# Shaping a minibinder for a DMP19 domain

The surface this binder covers is mostly helical, mixing hydrophobic patches with charged and polar side chains. It belongs to a DNA mimic protein DMP19 C-terminal domain-containing protein from Sphingomonadales. All structures and binding effects here are model predictions, not experimental findings.

Target: MEKIPCKDCGALILPVTAENTGGICMACKQGIRADIEKSRAYYASLREYDPVQELWKSLVKKSSNEPNLSTLTPEERLYFSVCLLEGEVYNGGFDQYFSNSSGRYYKDAISGLSEIGAYNSLEIAQKASDVFFGKSLPPEDRAERWDIMKKARRWSFLPAKREALIDELDKAFYEDPDNLLDLLTAYAEAHNLTRPFEKKS

Starting 87-residue, four-helix binder: MFKLSKKKMEKELNFFLRFVDDVELFEENVREFSRFFNRHLGNFDDETVKKAEEYLAYLKKLMKTYPAEELIDEFKDLIYYLLGKPK

Here is the predicted structure of the unmutated complex.
Amino acid sequence: MEKIPCKDCGALILPVTAENTGGICMACKQGIRADIEKSRAYYASLREYDPVQELWKSLVKKSSNEPNLSTLTPEERLYFSVCLLEGEVYNGGFDQYFSNSSGRYYKDAISGLSEIGAYNSLEIAQKASDVFFGKSLPPEDRAERWDIMKKARRWSFLPAKREALIDELDKAFYEDPDNLLDLLTAYAEAHNLTRPFEKKS
Amino acid sequence: MFKLSKKKMEKELNFFLRFVDDVELFEENVREFSRFFNRHLGNFDDETVKKAEEYLAYLKKLMKTYPAEELIDEFKDLIYYLLGKPK
């Protein structure tokens, strides 16, 4: 690499660029170098601040303090319950989602998927619920869900086929047919759930 | 062409920035960036569009002669320029 420094800003440029510009980078020639560096500095300052991650942290803290979610707005409740479903299923499948405390929020999650238009994900989640709980909603009580799921495993007429069906539903959800990140991000933005980082100078 | 929100434009431009260092995908990423930019000219004022088009043409000309490793910083500069400019 035979790059040389721009005479104006010091950025390393190809010799052909320097020949064509009289020794400066293209950004300096166009008068845009200052805009570039302002943008670069701004995004460097944001690397430790992620408004989506900060939103999630806030909601996790609120839900840990109040598991019935009484301190969440309806919009925060939707965002929390759908994100929790997604995270748990990606981590350990629908079995994990329903086995963990996360399964408490299933009703909120399916209502939320419907509201944001995630109809393929909704269908997948409902089919997974049907495998474990039949036509009944999963109980909010974790011990009750565990009892039902254990009985379903022990009394399944075709246990290998049931496991294969759950695996297929996990995979279908993982393929993300509705693009849940985009839908959830749009929902959070539409309802002002995220806050942009504000710098004061 | 519909105008993206400032936040959505920021997300999309940061996506390109995330992969800018990938030398094997560099040419594909510049092509995809060009398509994206041309679909969303309405997000930028006329001066920004003109300068970005000139810069992109400069970058594409260099790509005919130089490998991706030599051009990553130039592509980064263009992306950072646009990140600060959405209407």

Each variant mutates the incumbent, the best binder so far, and only improvements carry forward.

## K51->A, L62->F

Would you rate these helix 3 mutations positive, negative or null for affinity?

Prediction: Negative, most likely. Alanine gives up lysine's hydrogen bonds with target Q30 and most of its contact with I32, while phenylalanine trades target L14 for V16. Either could be responsible.

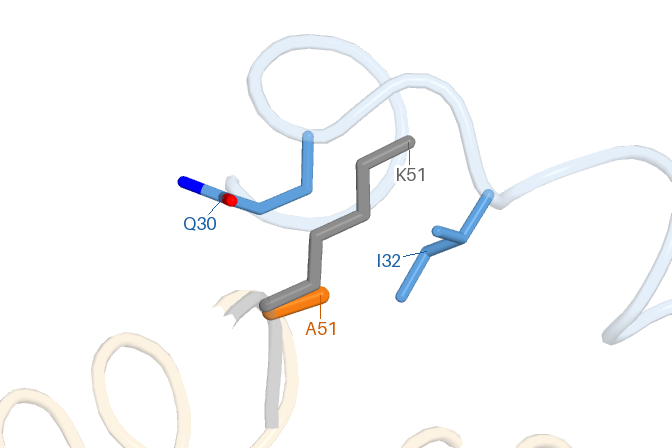
K51->A near target Q30 and I32, with the old side chain overlaid in gray, the new in orange and target residues in blue. Dashes in these pictures mark polar contacts in a single prediction; only those that persist from model to model count as bonds in the text.

## Y55->F, Y81->R

Does this variant bind better or worse than the incumbent?

Prediction: Far worse. No reliable binding arrangement emerges. Binder Y55 normally covers target M26, A27 and Q30, and Y81 covers target I32, D35 and I36. Arginine may suit those isoleucines poorly, though Y55's lost hydroxyl could also matter.

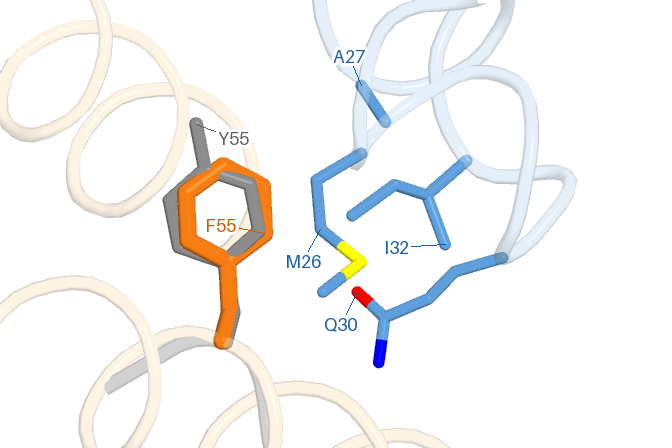
Y55->F, overlaid on the earlier pose, near target M26, A27 and Q30.

## K11->R, N14->R, M63->E

May I ask whether these mutations are bad news for binding?

Prediction: No, good news, and this becomes the incumbent. Where their predecessors only graze the target, R11 pairs with target D50 and rests on L181, while R14 pairs with target E48 and lies against Y43. Arginine's reach plausibly helps; binder position 63 makes no lasting contact either way.

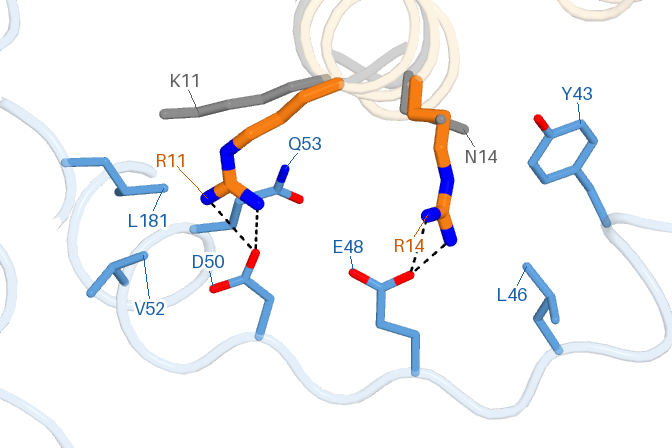
K11->R and N14->R, old binder overlaid, near target Y43, E48, D50 and L181.

## E32->D, K51->F

Is this pair positive, negative or null for affinity?

Prediction: Null, most likely. Aspartate keeps the backbone hydrogen bond to target N91, and phenylalanine, like lysine, lies against target Q30 and I32. Position 51 may need bulk more than charge.

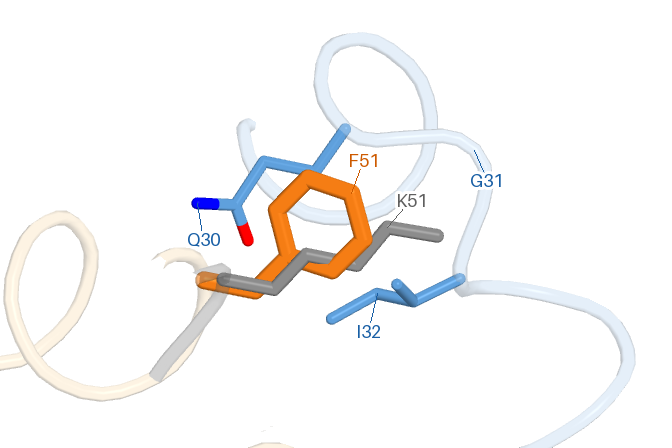
K51->F beside target Q30 and I32.

## E32->W, Y81->P, L83->F

Do these mutations leave the binder holding the target better or worse than the incumbent does?

Prediction: Much worse. The binder cannot be placed with confidence. In the incumbent, E32 contacts target N91, Y81 target I32 and D35, and L83 target Y43. Proline is a natural suspect, removing an aromatic ring and potentially distorting helix 4.

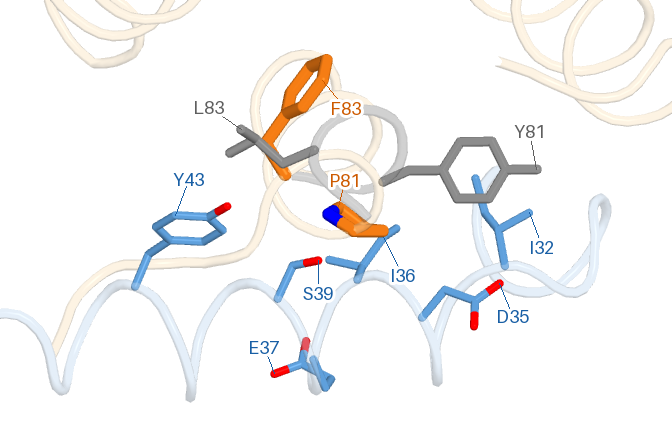
Y81->P and L83->F, overlaid on the earlier pose, near target I32, D35 and Y43.

## R35->L, E74->F

Is this pair bad news for binding?

Prediction: Yes, bad news. Leucine cannot make arginine's hydrogen bond to target Q96. Phenylalanine settles against target M26, which glutamate only brushes, but the added packing apparently cannot make up for the polar groups removed.

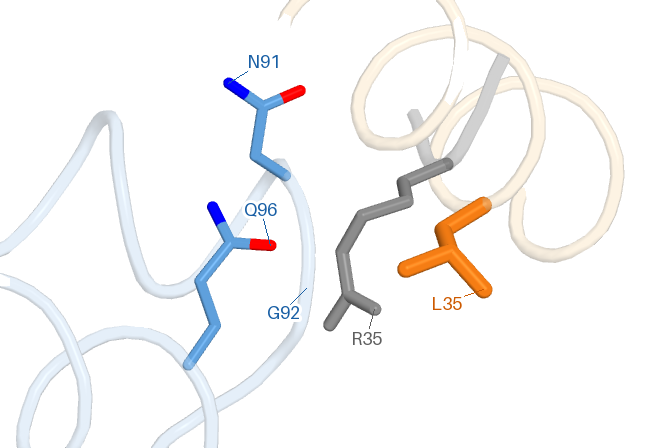
R35->L near target N91 and Q96.

## R14->Y, R18->Y, Y80->W

How would you rate these aromatics for affinity?

Prediction: Null, most likely. Salt bridges to target E48 and E54 disappear. Instead, Y14 touches target Y43 and Q53, Y18 hydrogen-bonds to target Q53 and leans on K57, and W80 adds target I36 and Y43 to its contacts. Gains and losses may cancel.

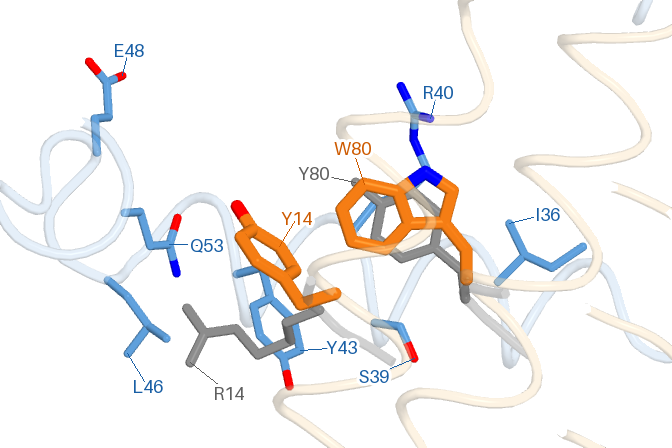
Y80->W and R14->Y near target I36, Y43 and Q53.

## F2->W, F15->I, E74->R

Can you tell whether this variant binds better or worse?

Prediction: Worse. Tryptophan stays against target D167, K171 and Y174, but isoleucine loses phenylalanine's contact with target W56. R74 hydrogen-bonds to the backbone of target L12, yet approaches the target's positive R33. Lost packing and repulsion are both plausible costs.

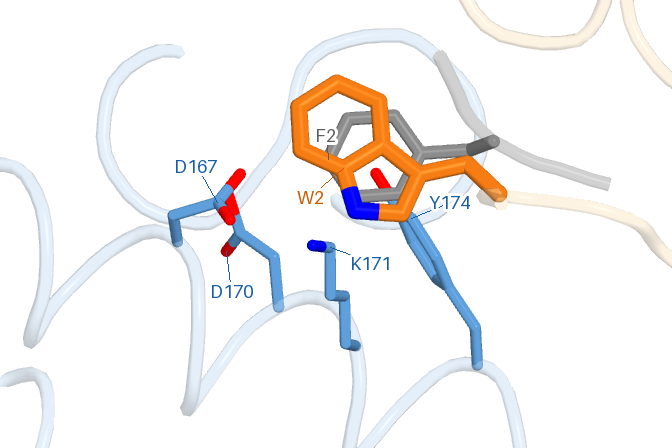
F2->W beside target D167, K171 and Y174.

## R11->M, E12->Q

Would you call these mutations bad news for binding?

Prediction: No, neither good nor bad. Methionine drops the salt bridge to target D50 but stays against L181, while glutamine makes fuller contact with target Y90. A long, nonpolar chain may do part of R11's job.

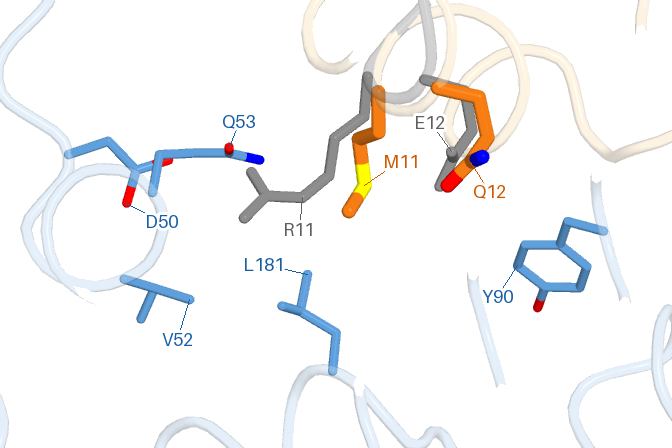
R11->M and E12->Q near target D50, Y90 and L181.

## Y81->W, K85->Q

Is the effect on affinity positive, negative or null?

Prediction: Probably null. Tryptophan keeps tyrosine's contact with target I32 and D35 and adds I36, while glutamine surrenders the salt bridge to target D35. Another aromatic seems acceptable at position 81.

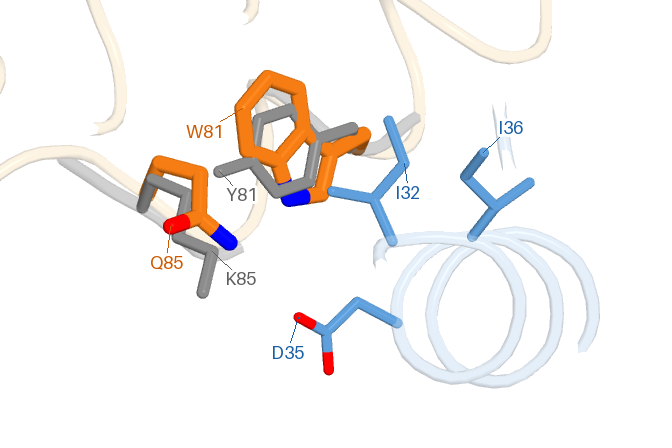
Y81->W and K85->Q near target I32, D35 and I36.

## E12->K, Y58->F

Does the variant carrying this pair bind the target better or worse than the incumbent?

Prediction: Worse. Phenylalanine still covers target T17 and M26 but lacks the hydroxyl to hydrogen-bond with T17. K12 settles on target Y90, while binder K8 and R11 lose salt bridges to target E86 and D50. Either mutation could carry the cost.

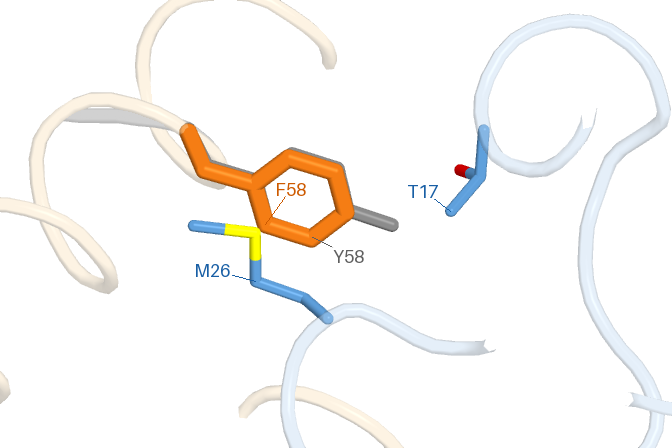
Y58->F, old binder overlaid, beside target T17 and M26.

## Y55->G, L83->K

Might these mutations be bad news for binding?

Prediction: Yes, they are. Glycine abandons tyrosine's contacts with target M26, A27 and I32 and may loosen helix 3. Lysine preserves leucine's contact with target Y43, so suspicion falls more on glycine.

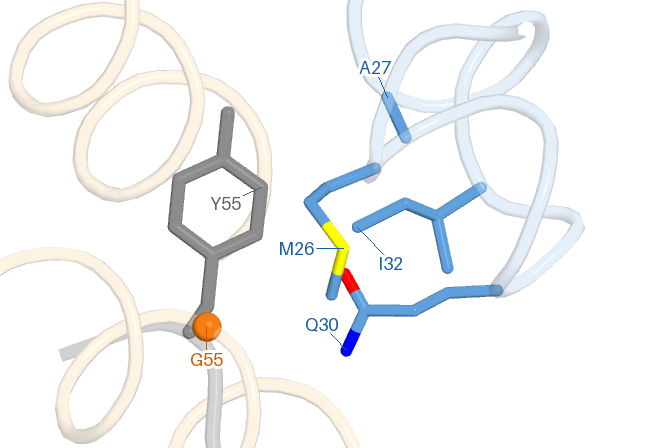
Y55->G near target M26, A27 and I32.

## E70->K, G84->K

Do these lysines rate as positive, negative or null for affinity?

Prediction: Null, most likely. K70 keeps a backbone hydrogen bond to target K3 but loses glutamate's salt bridge there and its packing against target M1, K3 and L14. K84 reaches target S39 and Y43, perhaps compensating.

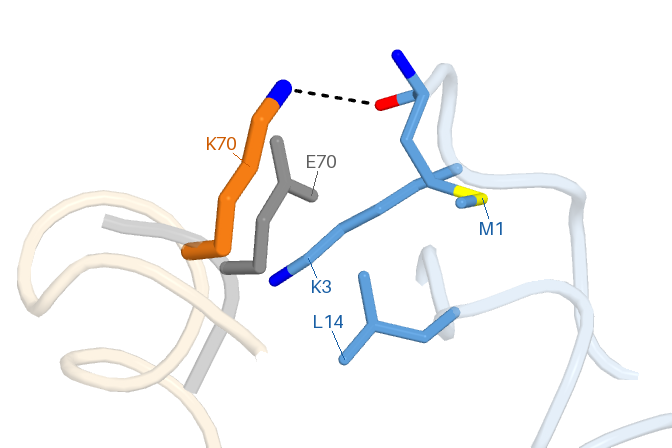
E70->K near target M1, K3 and L14.

## R18->V, E32->Q

Does this variant bind better or worse than the incumbent?

Prediction: Better, and it takes over. Valine exchanges a salt bridge to target E54 for packing against Q53 and K57, while glutamine keeps the backbone hydrogen bond to target N91. Binder R11 also switches from target D50 to E86. A compact residue at position 18 may seat helix 1 better, though neither mutation is tested alone.

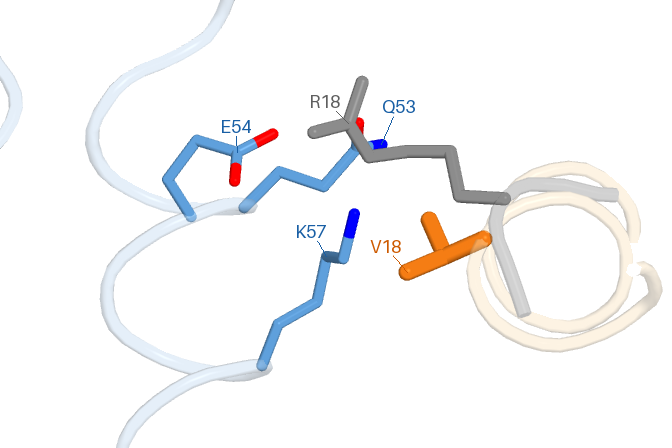
R18->V beside target Q53, E54 and K57.

## F16->K, D22->Y

May I ask if this pair is bad news for binding?

Prediction: No, good news, and both mutations carry forward. Aspartate has no stable target partner, whereas tyrosine spreads across target V60, K61 and S64. Position 16 only skims the target before and after, making the new ring the likelier contributor.

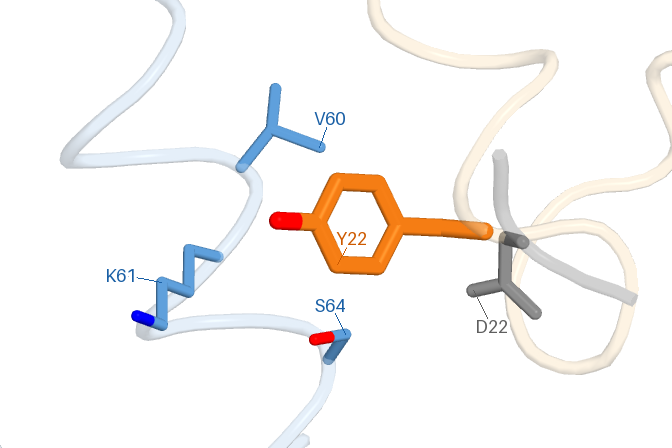
D22->Y, old binder overlaid, near target V60, K61 and S64.

## R11->S, F36->W, Y81->N

Would you rate these mutations positive, negative or null for affinity?

Prediction: Strongly negative, most likely. The binder shifts: S11 loses target E86 and L181, W36 loses target N91, and N81 leaves target I32, D35 and I36 for Y43. With so much moving, no single cause stands out.

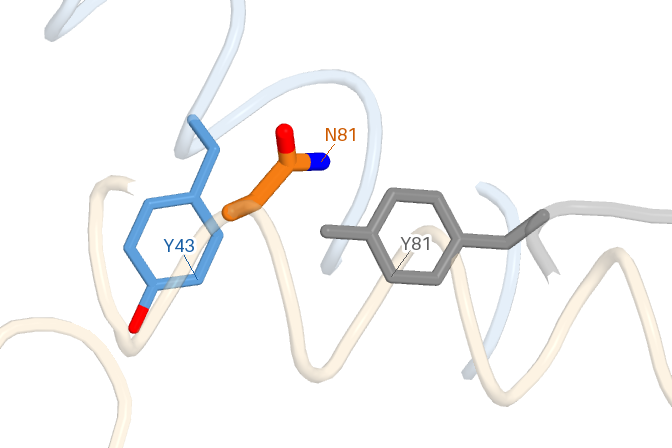
Y81->N, old binder overlaid, near target Y43.

## E10->D, E54->R, K85->R

With these mutations, does the binder hold the target better or worse than the incumbent does?

Prediction: Far worse. The binder moves, losing hydrogen bonds from its positions 10 and 54 to target Y43 and Q30, and position 85's salt bridge to target D35. The K85->Q variant tolerates losing that bridge, which tentatively points to the other mutations.

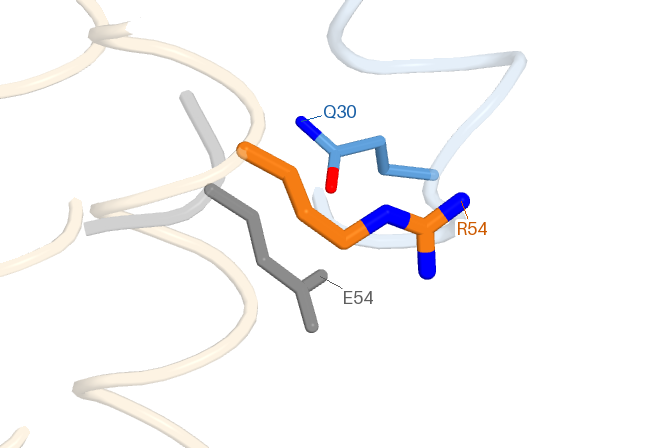
E54->R near target Q30.

## What this target wants

The best design is the variant that adds F16->K and D22->Y to K11->R, N14->R, M63->E, R18->V and E32->Q. It is predicted to bind far better than the start, with a confidently modelled interface.

Final binder: MFKLSKKKMERELRFKLVFVDYVELFEENVRQFSRFFNRHLGNFDDETVKKAEEYLAYLKKLEKTYPAEELIDEFKDLIYYLLGKPK

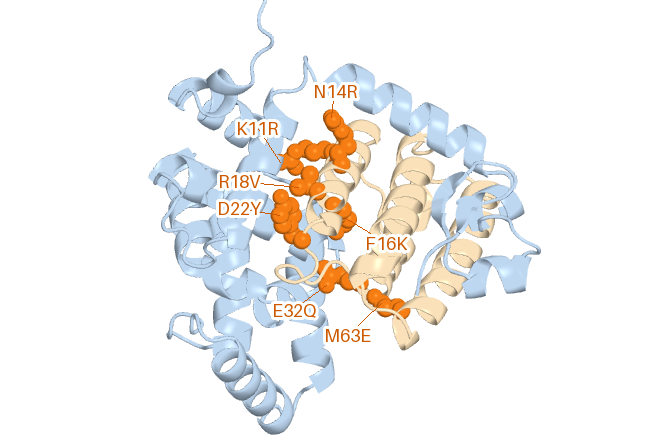
The final complex, with the target pale blue, the binder pale orange and mutated side chains as orange spheres.

Because mutations always arrive together, lessons about single positions are inferences. Along helix 1 and its following loop, the predictions favor long side chains, notably arginine, at binder positions 11 and 14, facing target L181, Y43 and nearby acids. They also favor F15 against target W56, compact V18 against target K57, and aromatic Y22 over target V60, K61 and S64.

On helices 3 and 4, they favor aromatics: Y55 over target M26 and A27, Y58 with its hydroxyl toward target T17, and tyrosine or tryptophan at 81 over target I32 and I36. Binder E10, R35 and E54 supply hydrogen bonds to target Y43, Q96 and Q30 that appear worth keeping, as does the acidic E74 near target K3.

The predictions argue against tiny residues at binder positions 51 and 55, and against phenylalanine or arginine at 74. They especially disfavor arginine, proline or asparagine at 81, each of which appears in a variant expected to bind far worse.